Side-Chain Preferences of a Nanobody Against a DEAD/DEAH Box Helicase

The surface covered by the nanobody is a patch of loops, bordered by helices and strand residues, on a DEAD/DEAH box helicase family protein from Gammaproteobacteria. All structures and binding outcomes here are computed, and none comes from an assay.

Target sequence: DEVGLGKTIEAGLVIHRQLLSGRANRVLILVPENLQHQWLVEMRRRFNLHVALFDAERFIESDASNPFEDTQLALVSLEWLGEDEKAQDALFAAGWDLLVVDEAHHL

Starting nanobody: DVQLQASGGGSVQAGGSLRLSCVASQNIDDFNSMGWYRQVPGSQRERVALIYINSIKYAGSVEGRFTISRDNAKNSIYLQMNNLKPEDSAVYYCRAEEVREYWGQGTQVTVSS

The two are predicted to dock like this:
């Protein structure tokens, strides 16, 4: 928990700085499903950043040809992305300036 | 719960102008993006203009003719549409996003040749 929290804070500092400087415009955050809530809370609490939660239901229900193109700051589950080739293709095609990956599950 | 009220649609001759407004029920600083989309019946929804944190994106078909803007004091965004063409006719929707997305009711824009 504390290790994951420290990584979230460090990543948030990078994201926040890159957005404010204009170095990054579109940010993709890939995390294990069990860390998604922590990331949403910490990004808002620490940095006042409202990251958009992207899940299978949102992807399927969208009227857009590539729903990821609607979102500046996307939070996506590693598990869902690993299971859905259409989501992978759309994610890759959407274009991102900054990729943040939290692979805490490897520990 | 977020509510978005879009207005300003109407009928206009080709070459004319319209200004759309979208008023949010809360502070628009809470959203990481807001924007305008349009849809013709039977077609996919099309992105028209988006305001991100520190940047703006336009569809190629409207660039140079449409301008999106925001007024934080009024919790509003606007779409100034100049040099309108018949192919711009559609229902225009306002969208806002934080964790989830929110949509306003559409406003009809009709451009006659």
């Amino acid at each position: 928990d504390e290790v994951g929290l420290g990584k979230t804070i460090e990543a948030g500092l990078v994201i926040h700085r890159q957005l404010l400087s204009g170095r990054a415009n579109r940010v993709l955050i890939l995390v294990p499903e069990n860390l998604q809530h922590q990331w949403l809370v910490e990004m808002r609490r620490r940095f006042n950043l409202h990251v958009a939660l992207f899940d299978a239901e949102r992807f399927i229900e969208s009227d857009a040809s590539n729903p990821f193109e609607d979102t500046q700051l996307a939070l996506v589950s590693l598990e869902w992305l690993g299971e859905d080739e259409k989501a992978q293709d759309a994610l890759f095609a959407a274009g991102w300036d900054l990729l943040v990956v939290d692979e805490a599950h490897h520990l | 719960d977020v509510q978005l009220q879009a207005s300003g649609g109407g009928s206009v001759q080709a070459g004319g102008s319209l200004r759309l407004s979208c008023v949010a029920s809360q502070n628009i600083d809470d959203f990481n993006s807001m924007g305008w989309y349009r849809q013709v019946p039977g077609s996919q929804r099309e992105r028209v203009a988006l305001i991100y944190i520190n940047s703006i994106k336009y569809a190629g078909s409207v660039e140079g003719r449409f301008t999106i803007s925001r007024d934080n004091a009024k919790n509003s965004i606007y779409l100034q549409m100049n040099n309108l063409k018949p192919e711009d006719s559609a229902v225009y929707y306002c969208r806002a996003e934080e964790v989830r997305e929110y949509w306003g009711q559409g406003t009809q824009v009709t451009v006659s040749s």

Numbering runs sequentially along each chain, not by an antibody scheme. Each candidate edits the incumbent, the best design so far, and is compared with it. Edits carry forward only when a candidate becomes the incumbent.

(1) The first candidate changes asparagine 54 to tryptophan and arginine 95 to asparagine. Asn54, in CDR2, hydrogen-bonds to the backbone of target Leu19; Arg95, in CDR3, lies against target Asp70 and bonds to its backbone, near the like-charged target Arg58. Predicted binding is much weaker, and no reliable pose emerges. Either crowding at 54 or the loss of arginine beside an acid could be responsible.

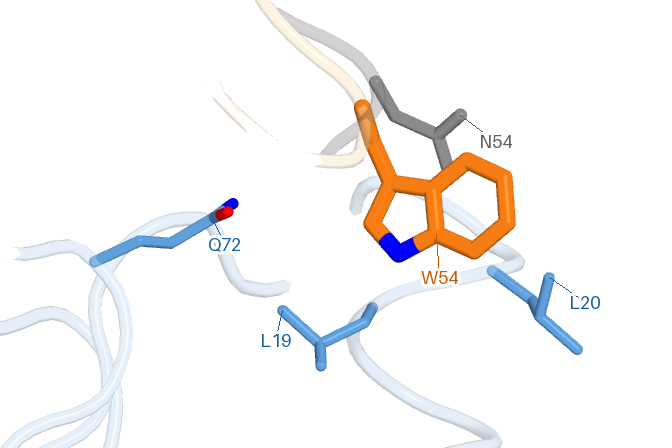
Asparagine 54 to tryptophan near target Leu19, Leu20 and Gln72, with the old side chain gray, the new one orange and target residues blue. In every panel, a dashed line is a polar contact in that particular model; the description keeps to bonds found in a majority of the models.

(2) Aspartate 30 to phenylalanine, in CDR1, accompanies isoleucine 53 to serine, in CDR2. Asp30 grazes target His50, while Ile53 packs against target Gln72 and bonds to it through the main chain. The candidate scores below the incumbent. Phe30 rests on His50 and Ser53 hydrogen-bonds to Gln72, perhaps too little to replace isoleucine's packing.

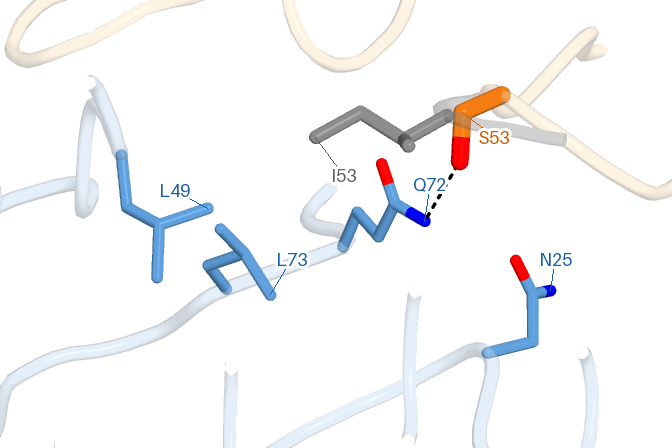
Isoleucine 53 to serine, with target Asn25, Leu49, Gln72 and Leu73.

(3) Next come asparagine 54 to glycine and arginine 95 to leucine, at the contacts with target Leu19 and Asp70. Predicted affinity decreases sharply, and the binder cannot be placed with confidence. Neither replacement offers side-chain hydrogen bonds, a plausible cost at these polar contacts.

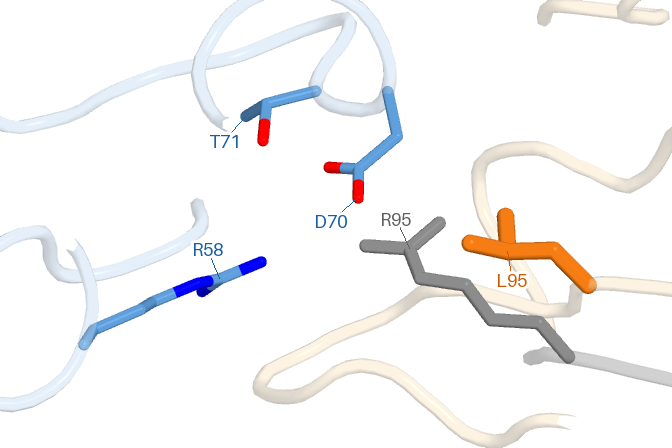
Arginine 95 to leucine, with target Arg58, Asp70 and Thr71.

(4) Isoleucine 53 to alanine is paired with arginine 100 to threonine. Ile53 leans on target Gln72, and Arg100, in CDR3, forms a salt bridge with target Asp55. Computed binding goes down. Ala53 scarcely reaches Gln72 and Thr100 only brushes target Arg58, so lost packing and the lost bridge may both matter.

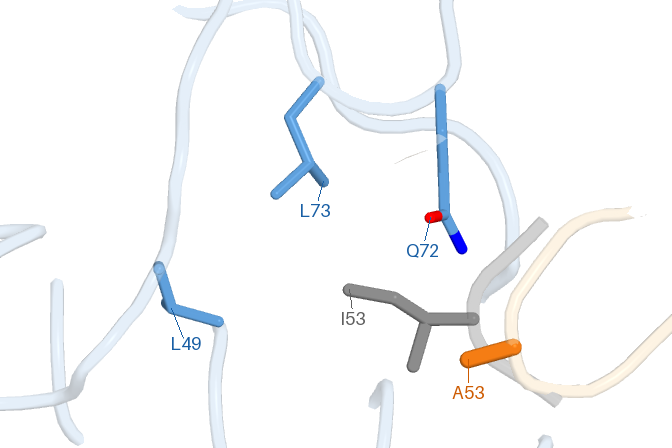
Isoleucine 53 to alanine, with target Leu49, Gln72 and Leu73.

(5) Tyrosine 52 to arginine replaces a CDR2 ring that packs on target Arg26 and Gln72 and bonds to the backbone of target Glu69. This candidate comes out far behind in the prediction, without a dependable pose. A positive charge probably sits poorly beside Arg26.

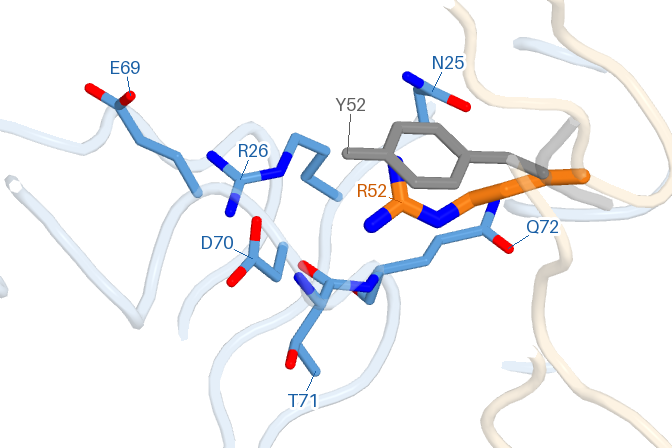
Tyrosine 52 to arginine, laid onto the incumbent's pose near target Arg26, Glu69 and Gln72.

(6) Aspartate 30 to serine joins glutamate 98 to valine. Asp30 has only a glancing contact with target His50, whereas Glu98, in CDR3, packs and hydrogen-bonds there. Predicted binding is stronger, making this the incumbent. Ser30 bonds to His50 and touches target Asn48, Val98 keeps the His50 packing, and binder Asn32 gains bonds to the backbone of target Gln72 and Leu73. Neutral residues may let CDR1 settle closer, though binder Glu101 loses its salt bridge with target Arg58.

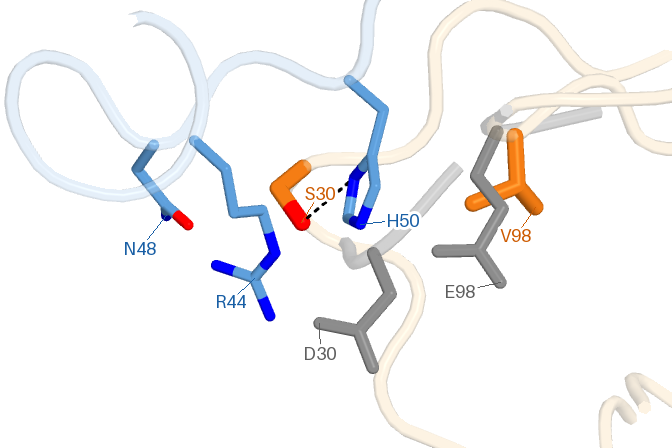
Glutamate 98 to valine and aspartate 30 to serine, with target Arg44, Asn48 and His50.

(7) Tyrosine 52 to arginine is tried on the new incumbent, where the ring still lies against target Arg26 and Gln72. Computed binding goes down steeply, and the pose is again uncertain. The same charge repulsion is a likely cause.

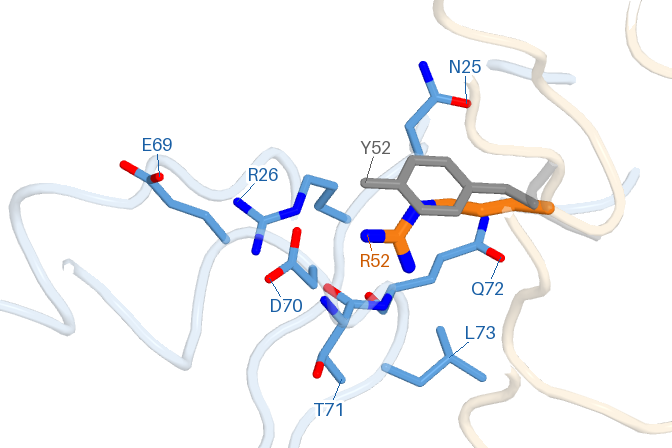
Tyrosine 52 to arginine, laid onto the incumbent's pose beside target Arg26, Thr71 and Gln72.

(8) This candidate combines arginine 95 to glutamine with glutamate 101 to aspartate, both in CDR3. Arg95 engages target Asp70, and Glu101 now just skims target Arg58. It scores far below the incumbent and yields no trustworthy complex. Removal of Arg95 is shared with candidates 1 and 3, which casts suspicion on it without isolating it.

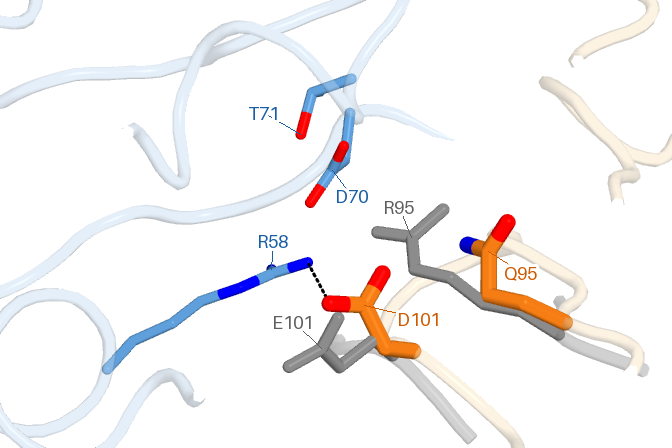
Arginine 95 to glutamine and glutamate 101 to aspartate, with target Arg58, Asp70 and Thr71.

(9) Glutamate 101 to proline alters that marginal contact with target Arg58 on its own. Predicted affinity increases, and the candidate becomes the incumbent. Pro101 packs against Arg58, binder Arg47 gains a bond to the backbone of target Asn66, and binder Tyr52 reaches target Thr71. Proline may stiffen CDR3 while supplying a nonpolar contact.

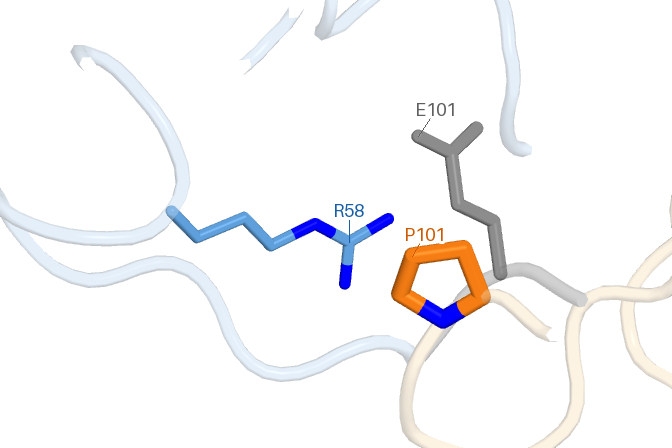
Glutamate 101 to proline beside target Arg58.

(10) Asparagine 32 to aspartate comes with lysine 57 to aspartate. Asn32, in CDR1, bonds to the backbone of target His50, Gln72 and Leu73; Lys57, in CDR2, hardly meets target Asn25. The pair comes out behind in the prediction. Asp32 loses the His50 bond, and Asp57 makes no lasting contact. Aspartate's side chain cannot donate hydrogen bonds as asparagine's does, which may contribute.

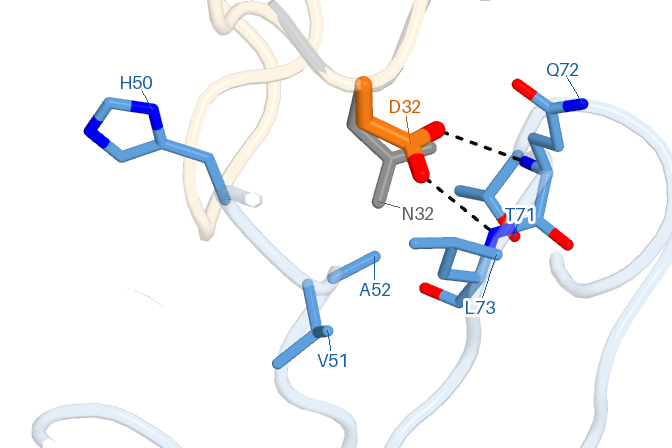
Asparagine 32 to aspartate, with target His50, Gln72 and Leu73.

(11) Tyrosine 52 to arginine returns, with the ring now covering target Arg26, Thr71 and Gln72 and bonding to the backbone of target Glu69. Predicted binding is weaker, although this time a pose is obtained. Arg52 keeps the Glu69 bond but loses Thr71 and lies close to Arg26, supporting the inference of repulsion.

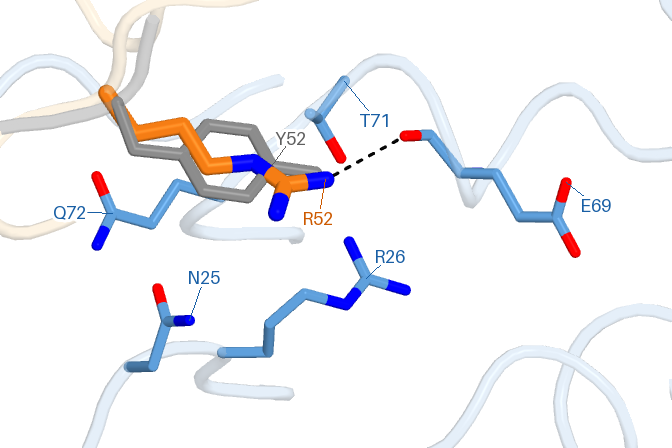
Tyrosine 52 to arginine, with target Arg26, Glu69, Thr71 and Gln72.

(12) Leucine 50 to phenylalanine, in CDR2, is combined with proline 101 to serine. The original residues rest on target Asp70 and Arg58, respectively. Predicted affinity decreases greatly, leaving no credible pose. Crowding at Asp70 and a looser CDR3 are both possible explanations.

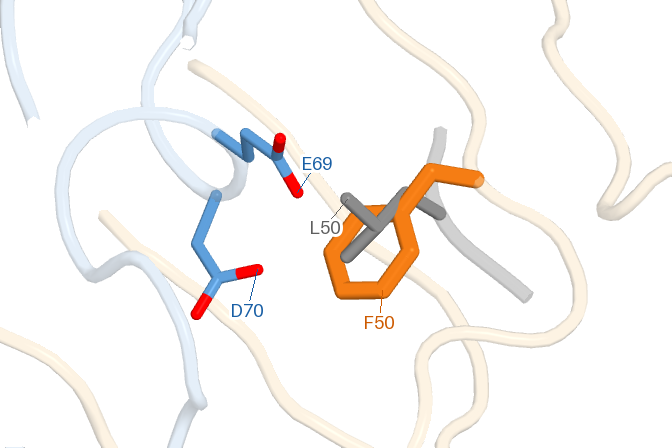
Leucine 50 to phenylalanine near target Glu69 and Asp70.

(13) Aspartate 29 to serine changes a CDR1 residue with no persistent target contact. Computed binding is essentially unchanged, so the incumbent stays. Ser29 also remains clear of the target, which probably explains the indifference.

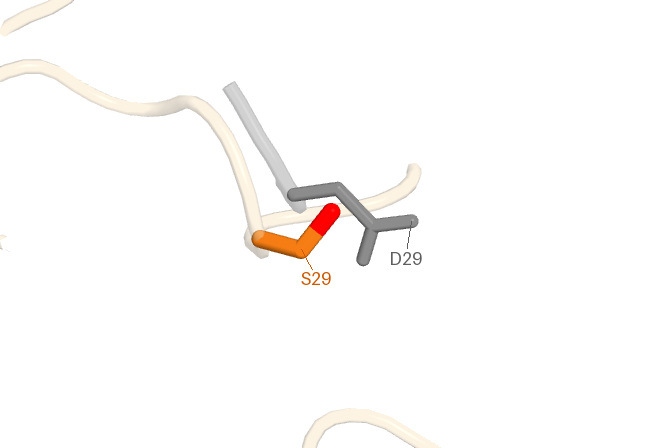
Aspartate 29 to serine, with no target residue close enough to draw.

(14) The same edit, aspartate 29 to serine, is joined by serine 33 to threonine. Ser33, in CDR1, bonds to the backbone of target Asp70. The candidate scores about level with the incumbent and is not adopted. Thr33 bonds to the backbone of target Gln72 instead, apparently an even exchange.

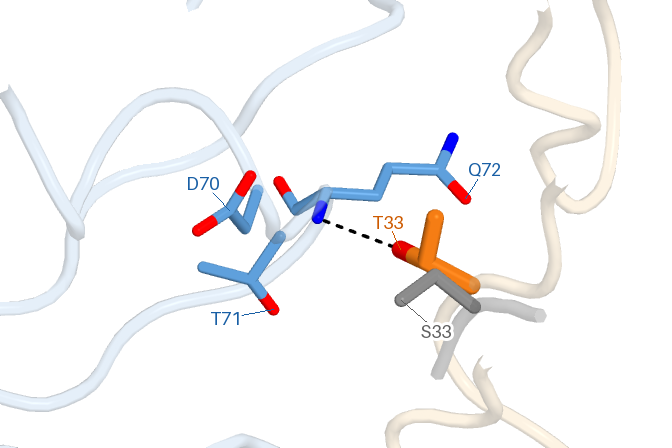
Serine 33 to threonine, with target Asp70, Thr71 and Gln72.

(15) Serine 30 to arginine accompanies tyrosine 52 to phenylalanine. Ser30 touches target Asn48 and bonds to target His50; Tyr52 spans target Arg26, Thr71 and Gln72 and bonds to the backbone of target Glu69. The candidate comes out ahead in the prediction and takes over as incumbent. Arg30 retains Asn48 and bonds to the backbone of target Phe47, while Phe52 keeps the ring's packing without the Glu69 bond. The hydroxyl thus seems dispensable, though neither edit can be credited separately.

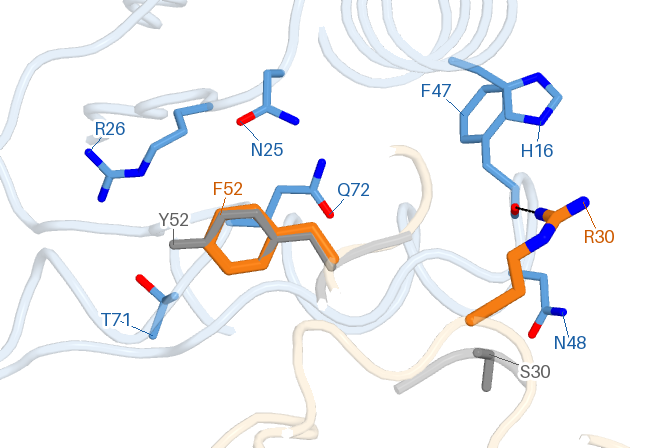
Tyrosine 52 to phenylalanine and serine 30 to arginine, with target Arg26, Phe47, Asn48, Thr71 and Gln72.

(16) Phenylalanine 52 to glycine removes the ring lying across target Arg26, Thr71 and Gln72. Predicted binding is far weaker. Gly52 merely grazes Gln72, binder Ile53 slips off that residue, and binder Ser55 loses its bond to target Asn25. The ring probably both fills this surface and positions the rest of CDR2.

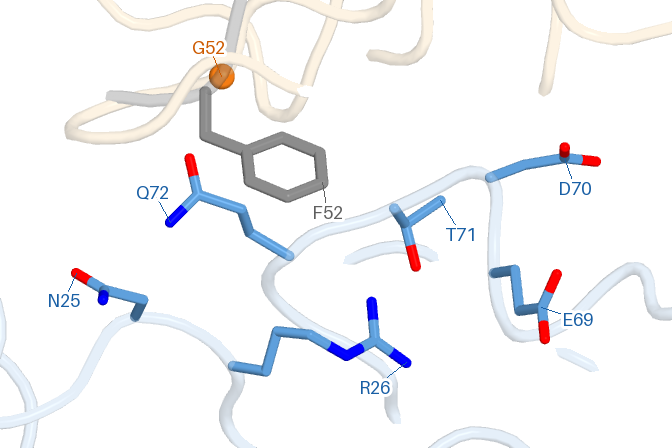
Phenylalanine 52 to glycine, with target Asn25, Arg26, Thr71 and Gln72.

(17) Asparagine 32 to aspartate is paired with valine 98 to glycine. Asn32 links the backbone of target His50, Gln72 and Leu73, and Val98 packs on His50. Computed binding goes down. Asp32 keeps its His50 bond but loses Gln72 and Leu73, and Gly98 has little contact left. A thinner hydrogen-bond network and reduced packing could each contribute.

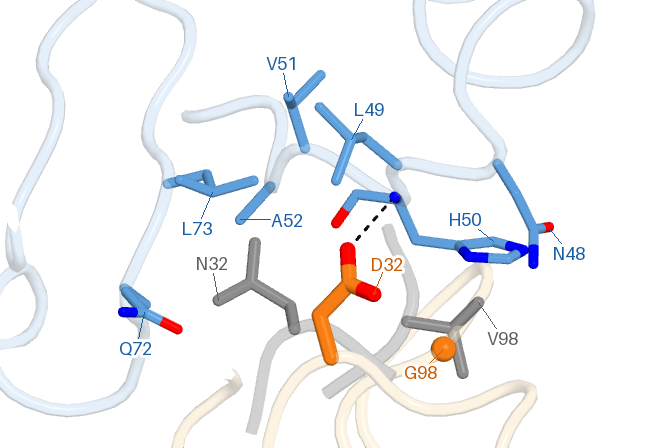
Asparagine 32 to aspartate and valine 98 to glycine, with target His50, Gln72 and Leu73.

The best design overall is candidate 15, which differs from the start by Arg30, Phe52, Val98 and Pro101. Its predicted binding is far stronger than the starting design's, and its interface is modelled with confidence.

Final nanobody: DVQLQASGGGSVQAGGSLRLSCVASQNIDRFNSMGWYRQVPGSQRERVALIFINSIKYAGSVEGRFTISRDNAKNSIYLQMNNLKPEDSAVYYCRAEVVRPYWGQGTQVTVSS

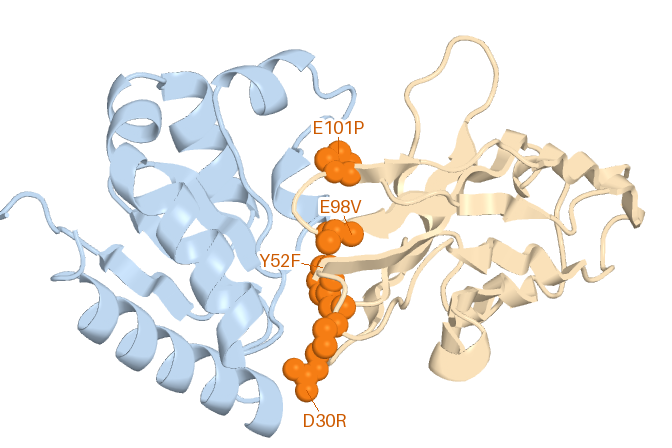
The whole final complex, with the target pale blue, the binder pale orange and side chains that differ from the start as orange spheres.

The predictions favor a binder built around the target stretch from Glu69 to Leu73. The clearest preferences, each isolated by a single edit, are an aromatic ring at binder position 52, rather than arginine or glycine, and proline over glutamate at 101, against target Arg58. Paired edits more tentatively favor Arg95 and Leu50 by target Asp70, Ile53 against target Gln72, and asparagines at 32 and 54 to bond with the target backbone. They also favor valine at 98 on target His50, and serine or arginine at 30 by target Asn48.

Binder Tyr37 and Arg47 meet the target's acidic Glu69–Asp70 patch, Glu97 pairs with target Arg58, and Val99 makes a main-chain bond with target Leu53, but none of these is tested by an edit. Binder position 29 accepts aspartate or serine, and 33 serine or threonine. The predictions discourage positive charge at 52 beside target Arg26 and, less certainly, small side chains at 53, aspartate at 32 and the removal of Arg95.